The target is a DinB family protein from Bacteroidota, and the sequence shown may be a single domain of it. The site lies on two helices, one near each end of the chain, and the loops that follow them. The binder is a 114-residue nanobody.

Target sequence: MNKEGIIQQLRVNHQKFCEAVLLLTDEEFISRANGKWTAGQQLDHIYRSVNALNLGLALPKFIIRLYAGKANRPSKTYEALIAKYKLRLGAGGKAVGRFLPREIGNKEKLSQKEKLINAVESLCKKINRYSEPQLDYYILPHPLLGKLTIREMLYFTIYHVEHHQNLTLKNLGK

Starting nanobody: DVQLQESGGGLVQAGGSLRLSCAASGSIIDFLMMGWWRQAPGKEREFVARILSNGKTKLADSVKGRFTISIDSAENTLALQMNRLKPEDTAVYYCFALGQTVYWGQGTQVTVSS

Predicted starting complex, target first:
Amino acid sequence: MNKEGIIQQLRVNHQKFCEAVLLLTDEEFISRANGKWTAGQQLDHIYRSVNALNLGLALPKFIIRLYAGKANRPSKTYEALIAKYKLRLGAGGKAVGRFLPREIGNKEKLSQKEKLINAVESLCKKINRYSEPQLDYYILPHPLLGKLTIREMLYFTIYHVEHHQNLTLKNLGK
Amino acid sequence: DVQLQESGGGLVQAGGSLRLSCAASGSIIDFLMMGWWRQAPGKEREFVARILSNGKTKLADSVKGRFTISIDSAENTLALQMNRLKPEDTAVYYCFALGQTVYWGQGTQVTVSS
Repeated sequence: MNKEGIIQQLRVNHQKFCEAVLLLTDEEFISRANGKWTAGQQLDHIYRSVNALNLGLALPKFIIRLYAGKANRPSKTYEALIAKYKLRLGAGGKAVGRFLPREIGNKEKLSQKEKLINAVESLCKKINRYSEPQLDYYILPHPLLGKLTIREMLYFTIYHVEHHQNLTLKNLGK
Repeated sequence: DVQLQESGGGLVQAGGSLRLSCAASGSIIDFLMMGWWRQAPGKEREFVARILSNGKTKLADSVKGRFTISIDSAENTLALQMNRLKPEDTAVYYCFALGQTVYWGQGTQVTVSS
């Protein structure tokens, strides 16, 4: 998946998640079933994930290389990265630390959605500062998947919102 | 691009019934959710009913027990059966579907006279 395709998928998938959340009733948005995250917590979790990547990519490229090194292998395909993520989730991978969401109430729903969309647009702008080879050259740490190329981090980000969208809808009460 | 078209609205006496239909240009099974919102004159849109791709349904408390939402996969339509209609149900009813984005129909007027 090239840079233009990545940017398109980031926008489409995050917009779709936001629309799914906006289509919930106010009761559903704050409802907690079986100890699962609320839709508001899902929205905050995705924001925290996108924002963490934004902070990593805010560093100058030479700082990223000095801190994290360079890739020692080609980037995985989108499908291969997602398969690895699903395996790690099945082995008990969970969100920890700064990725744990706070409660988001109905009064904050629209502002939190705007924060997420703005974070995705900011990420897309930073991606444009990288050439296609540079997306495969620089690496960052991922809390579950280890060191990933920037292309692989972006593949994760495209899928991660879809995964949590599906959890949000699955966790709705009857 | 997906197109939604509502039908079945009209004028009905209080206590009567109407059946709204929403035809989709795309395959209805590809949507994560479909449903109905309504807007009365001078009021904000309010939720009426929703069905998820896994078959789970939700109805607003104000219509529970009177309205039924269903999918006719053979006709590729979403339906809203509205029974025991009240003047308070008077509104424009909008079909929606969530695919890659949210799609809205043009709306159909339902008028319930006392």

Numbering runs sequentially along each chain rather than by an antibody scheme. All structures are computed, and every statement about binding is a prediction drawn from a modeled interface, not a measurement.

In the starting model, binder M33, F96, L98, V102 and W104 gather around target L23. Binder L32 rests against target K16, Q165 and L169, binder F47 meets target T25, and binder R50 forms a salt bridge with target E28. Each round applies swaps to the running best, initially this design.

## Round 1: CDR2 and CDR3

The predicted effect of K56L and G99D on binding is strongly detrimental. Binder K56 only grazes target K170 and L172, as binder G99 does target K16, yet the variant has no reliable pose. Such marginal contacts do not explain the loss, and the two swaps cannot be separated.

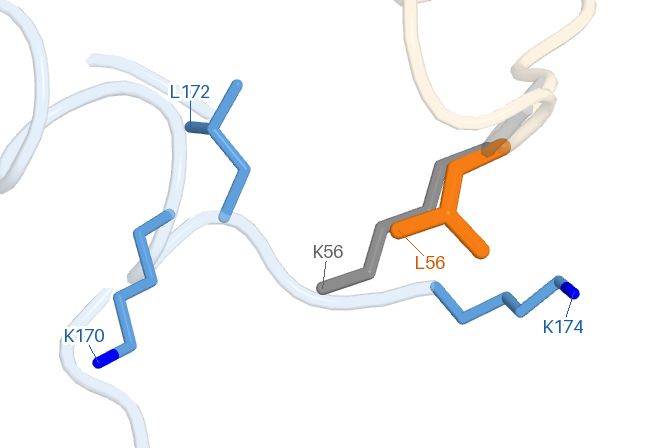
K56L laid onto the earlier pose near target K170, L172 and K174, with the old side chain gray, the new one orange and target residues blue. Only one of the repeated predictions is pictured each time, with dashes for its possible hydrogen bonds; the text goes by what most predictions agree on, which may be fewer bonds.

## Round 2: CDR1

After M33G, predicted binding is far worse than that of the running best. Binder M33 lies against target L23, whereas the glycine variant finds no convincing placement. Removing the side chain probably leaves a gap in the hydrophobic cluster and loosens the loop.

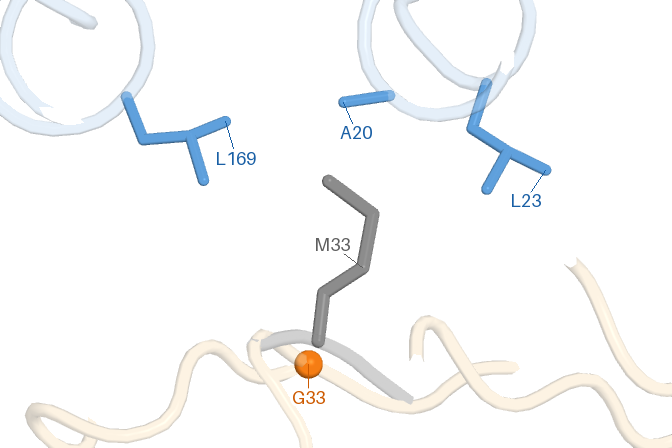
M33G laid onto the earlier pose, with target A20, L23 and L169.

## Round 3: CDR2

The binder is modified by K56Q, and its modeled affinity falls sharply. No dependable pose remains. Position 56 is therefore sensitive even when changed alone, although the lysine's faint contact with target K170 and L172 does not reveal why.

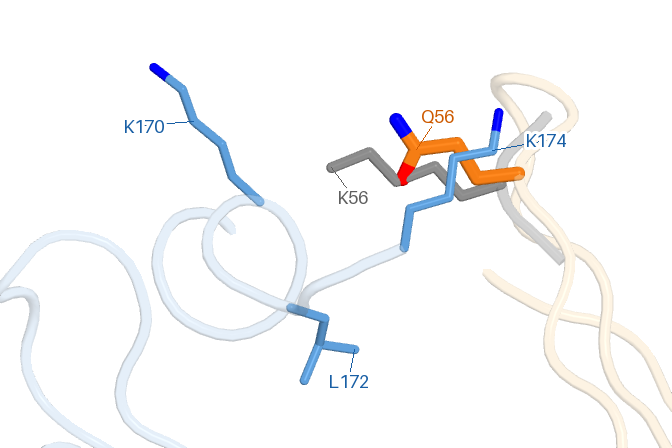
K56Q laid onto the earlier pose, with target K170, L172 and K174.

## Round 4: CDR1 and CDR3

For L32M and V102E, the predicted outcome is a large loss of affinity. Binder L32 sits against target K16, Q165 and L169, and binder V102 against target E19 and L23; the variant cannot be placed with confidence. A glutamate beside target E19 could be repelled, but the methionine may also contribute.

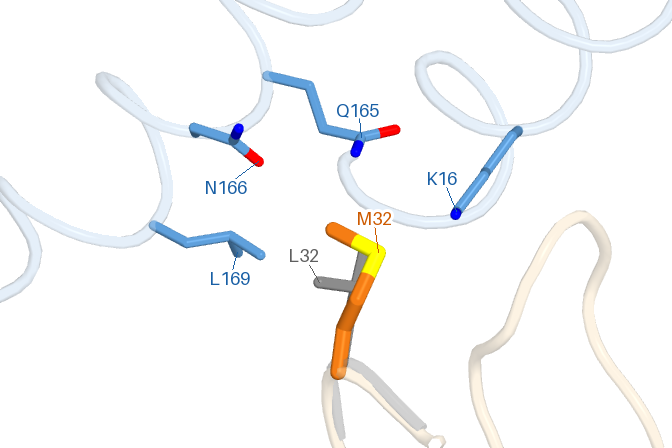
L32M laid onto the earlier pose, with target K16, Q165, N166 and L169.

## Round 5: CDR3

G99L is expected to make the binder far superior to the running best. Like the glycine, the leucine only brushes target K16, so direct contact does not account for the gain. Replacing a flexible glycine may steady CDR3 and its neighboring L98. G99L is carried forward.

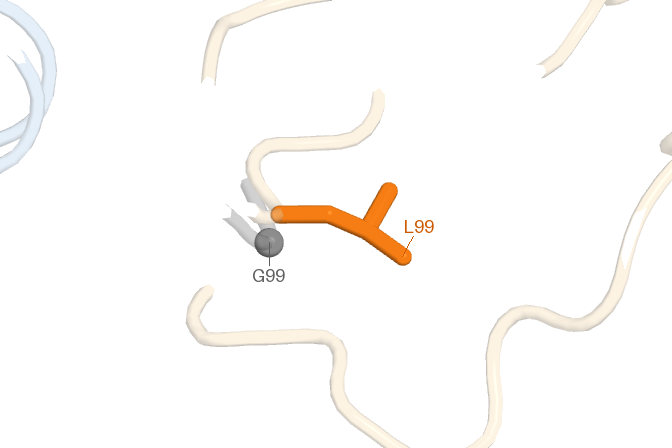
G99L, with no target residue close enough to be drawn.

## Round 6: CDR2

The computed effect of K56F and K58R on binding is favorable. In the running best, binder K56 now lies against target G173, and phenylalanine keeps that contact. Binder R58 retains the lysine's packing against target E28 and adds a salt bridge, for which its broad guanidinium group is well suited. That bridge is a plausible source of the gain, though neither swap is tested alone. Both are kept.

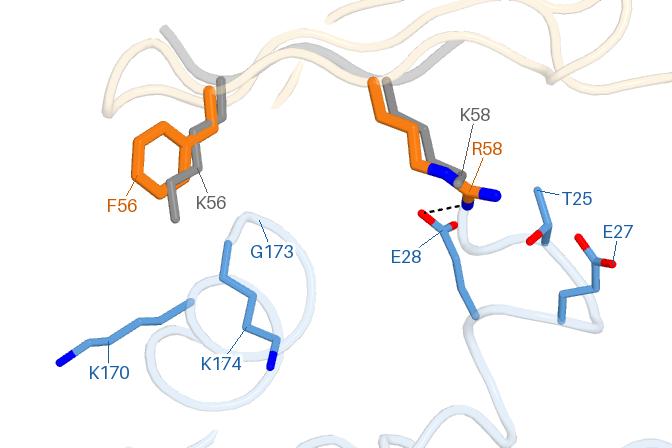
K58R and K56F, with target T25, E27, E28, K170, G173 and K174.

## Round 7: CDR2 and CDR3

With F56L and L99I, modeled binding is much worse than that of the running best. The nanobody adopts a different pose: its residue 56 moves from target G173 to E28, and residue 99 loses its light touch on target K16. Either the lost ring or isoleucine's branching near the backbone could be responsible.

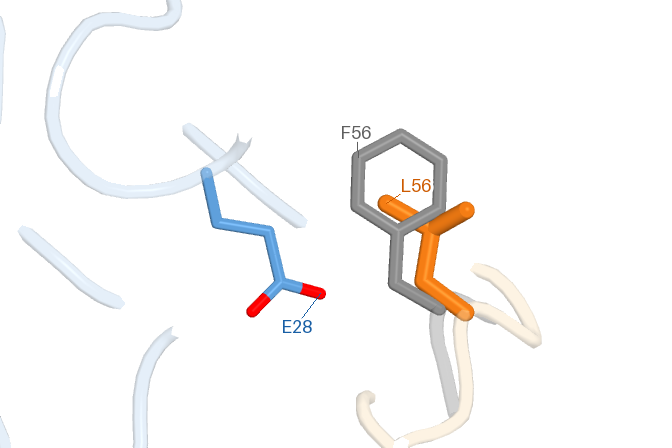
F56L, with the old binder laid onto the new pose and target E28 drawn.

## Round 8: CDR1 and CDR2

F31Y and R58K are introduced, and predicted affinity falls. Binder residue 31 makes no lasting target contact in either form. Lysine at 58 still lies against target E28 but lacks the salt bridge, which is the likelier explanation, though an indirect effect of the tyrosine remains possible.

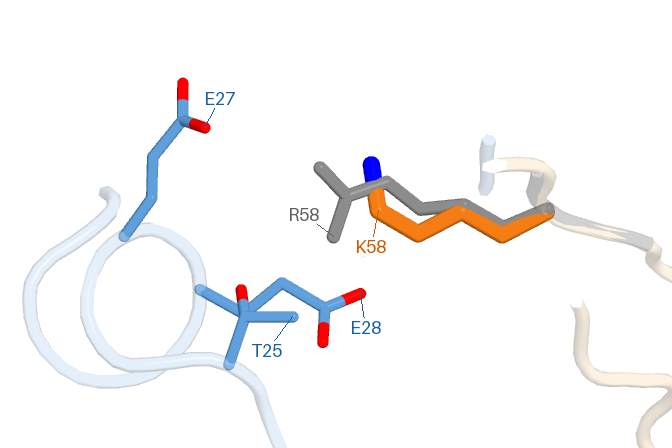
R58K, with target T25, E27 and E28.

## Round 9: CDR2 and CDR3

For R50V and F96N, the prediction is a steep loss of affinity. The swaps remove both the salt bridge from binder R50 to target E28 and the aromatic ring that binder F96 sets against target L23. No credible pose emerges, and either loss might suffice.

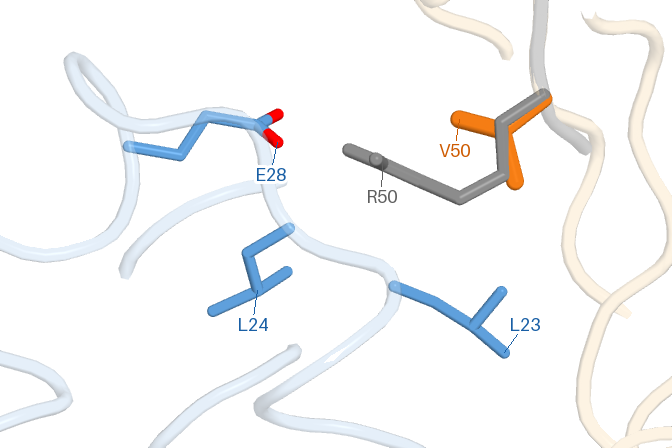
R50V laid onto the earlier pose, with target L23, L24 and E28.

## Round 10: CDR1 and CDR2

M33I and R58K are predicted to leave the binder far inferior to the running best. Binder M33 by now reaches target A20, L23 and L169, and binder R58 pairs with target E28; the variant's placement is uncertain. R58K accompanies a milder loss in round 8, suggesting that branched isoleucine fits poorly where flexible methionine spans the two helices.

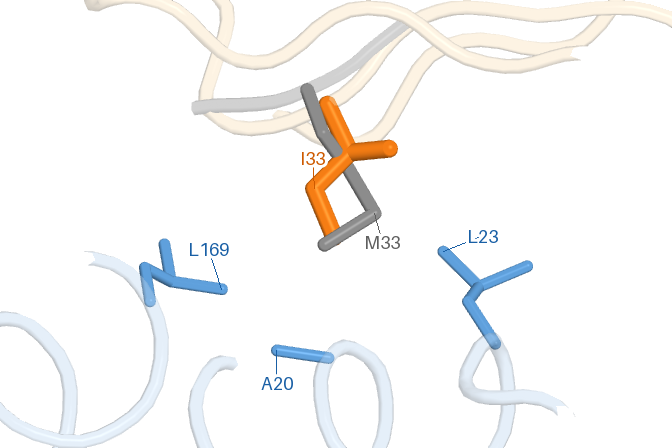
M33I, with target A20, L23 and L169.

## Round 11: CDR1 and CDR2

The modeled effect of M34A and F56W on binding is favorable. Binder residue 34 has no stable target contact before or after. Where phenylalanine meets only target G173, the larger tryptophan covers K170, G173 and K174, its flat ring suiting a glycine backbone and the aliphatic stems of lysines.

Binder R58 also trades its packing on target E28 for hydrogen bonds to the backbone of target L172 and G173, while keeping the salt bridge, and binder L98 gains contact with target K16. The tryptophan offers the more direct explanation, but M34A may reshape the binder from within. Both swaps are carried forward.

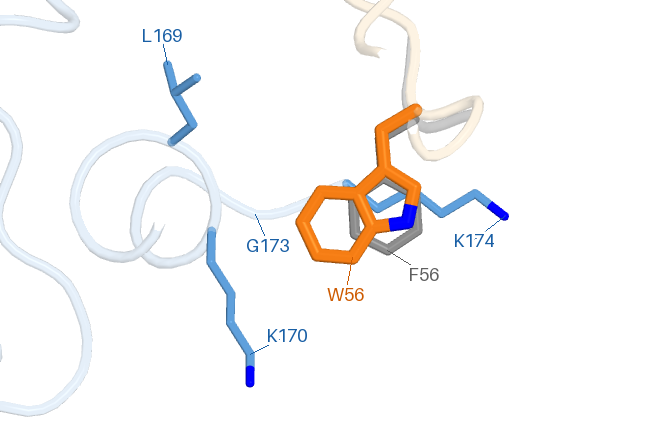
F56W, with target L169, K170, G173 and K174.

## Round 12: CDR1 and CDR2

After L32V and L52I, predicted binding is on par with that of the running best. The shorter valine keeps target K16 but loses Q165 and L169, while isoleucine preserves the contact of binder residue 52 with target L169. Binder R58 gains packing against target L172, and binder W37 loses contact with target L23. These changes may offset one another, and neither swap is kept.

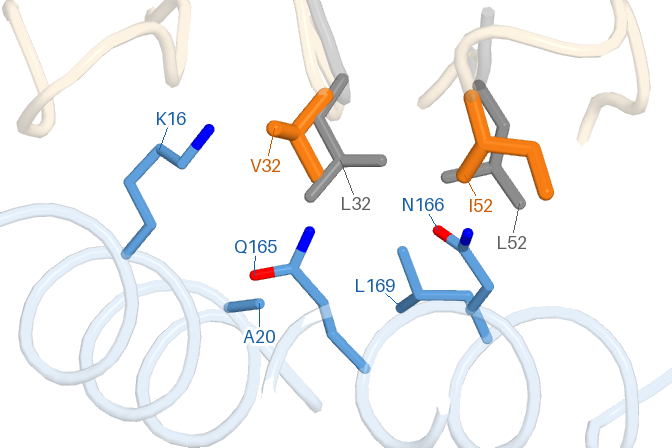
L32V and L52I, with target K16, A20, Q165, N166 and L169.

## Round 13: CDR2

The binder receives W56Q and R58K, and its computed affinity drops. Glutamine only skims target G173, giving up the tryptophan's broad coverage. Lysine rests against target E28 without the salt bridge or backbone hydrogen bonds, and binder L52 loses contact with target L169. Together, the swaps appear to loosen the hold on the target's C-terminus.

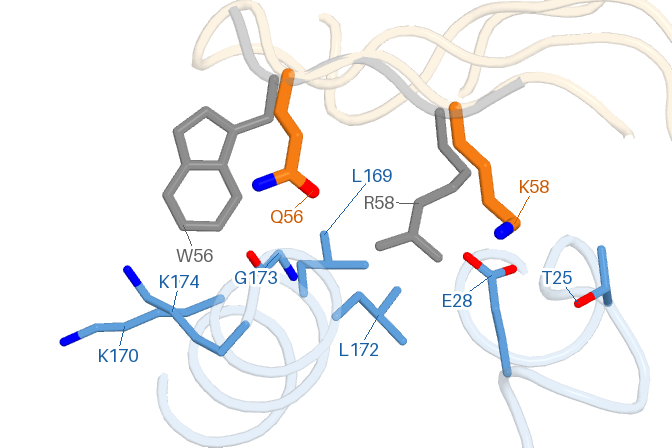
R58K and W56Q, with target T25, E28, L169, K170, L172, G173 and K174.

## Round 14: CDR1 and CDR2

For L32K and R58V, the expected outcome is a large loss of affinity. No trustworthy pose is found. Lysine at 32 would bring positive charge beside target K16 and L169, while valine at 58 can supply none of arginine's polar bonds to target E28, L172 and G173. Their separate effects are unresolved.

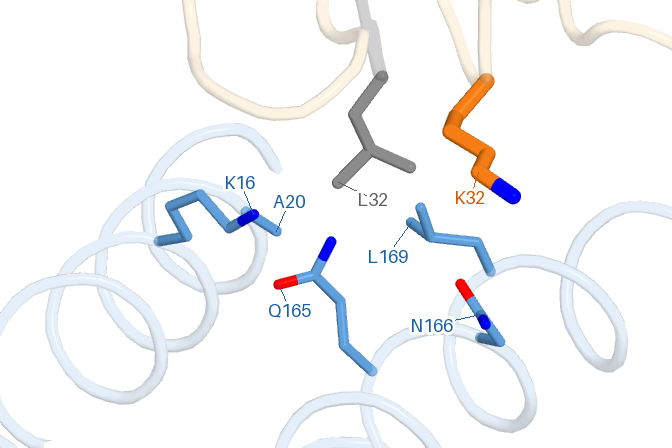
L32K, with target K16, A20, Q165, N166 and L169.

## Round 15: CDR2

R50F is predicted to make the binder far inferior to the running best. The ring cannot replace the salt bridge from binder R50 to target E28, and the model settles on no firm pose. This single swap, consistent with round 9, suggests that position 50 needs charge rather than bulk alone.

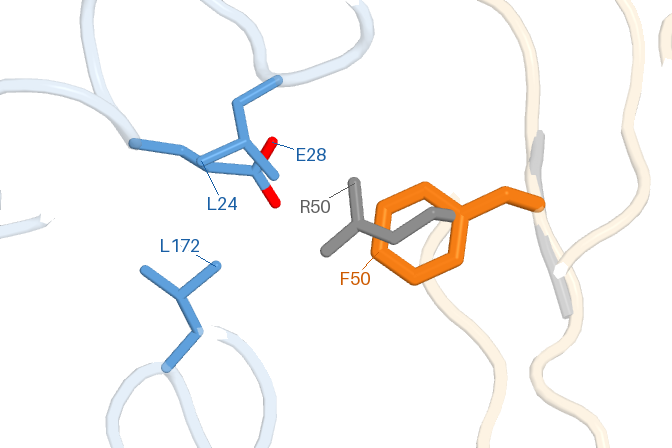
R50F laid onto the earlier pose, with target L24, E28 and L172.

## Round 16: CDR3

The predicted effect of L98T and T101H on binding is strongly detrimental. Binder L98 lies across target K16, E19, A20 and L23, whereas binder T101 has no persistent target contact. The variant lacks a reliable pose, probably because small, polar threonine cannot cover the same helix surface, though the histidine is not excluded.

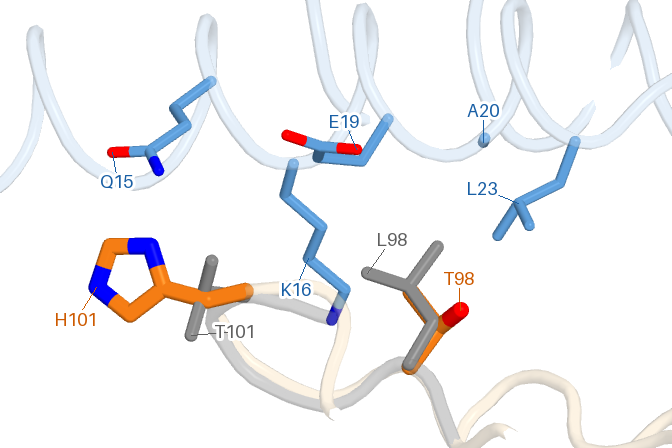
L98T and T101H laid onto the earlier pose, with target Q15, K16, E19, A20 and L23.

## The final design

The overall best is the round 11 design, carrying M34A, K56W, K58R and G99L. It has a confidently modeled interface and is predicted to bind far better than the start.

Final nanobody: DVQLQESGGGLVQAGGSLRLSCAASGSIIDFLMAGWWRQAPGKEREFVARILSNGWTRLADSVKGRFTISIDSAENTLALQMNRLKPEDTAVYYCFALLQTVYWGQGTQVTVSS

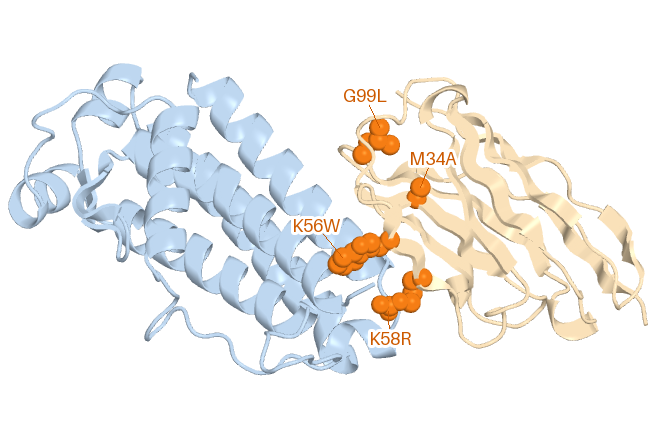
The final complex, with the target pale blue, the binder pale orange and side chains that differ from the start as orange spheres.

The predictions favor a hydrophobic cluster around target L23, supplied by binder M33, W37, F96, L98, V102 and W104, with binder F47 on nearby target T25. They favor arginines at binder positions 50 and 58, both pairing with target E28 and the latter also bonding to the target's C-terminal backbone. A large aromatic at binder position 56, best tryptophan among those tried, covers target K170, G173 and K174. Leucine is preferred to glycine at binder position 99 despite little direct contact, while positions 32 and 52 tolerate conservative aliphatic swaps.

The models disfavor replacing either arginine, shortening M33, or putting leucine or glutamine at 56. Polar or charged residues at binder positions 32, 96, 98 and 102 also appear best avoided, though that evidence comes only from paired swaps.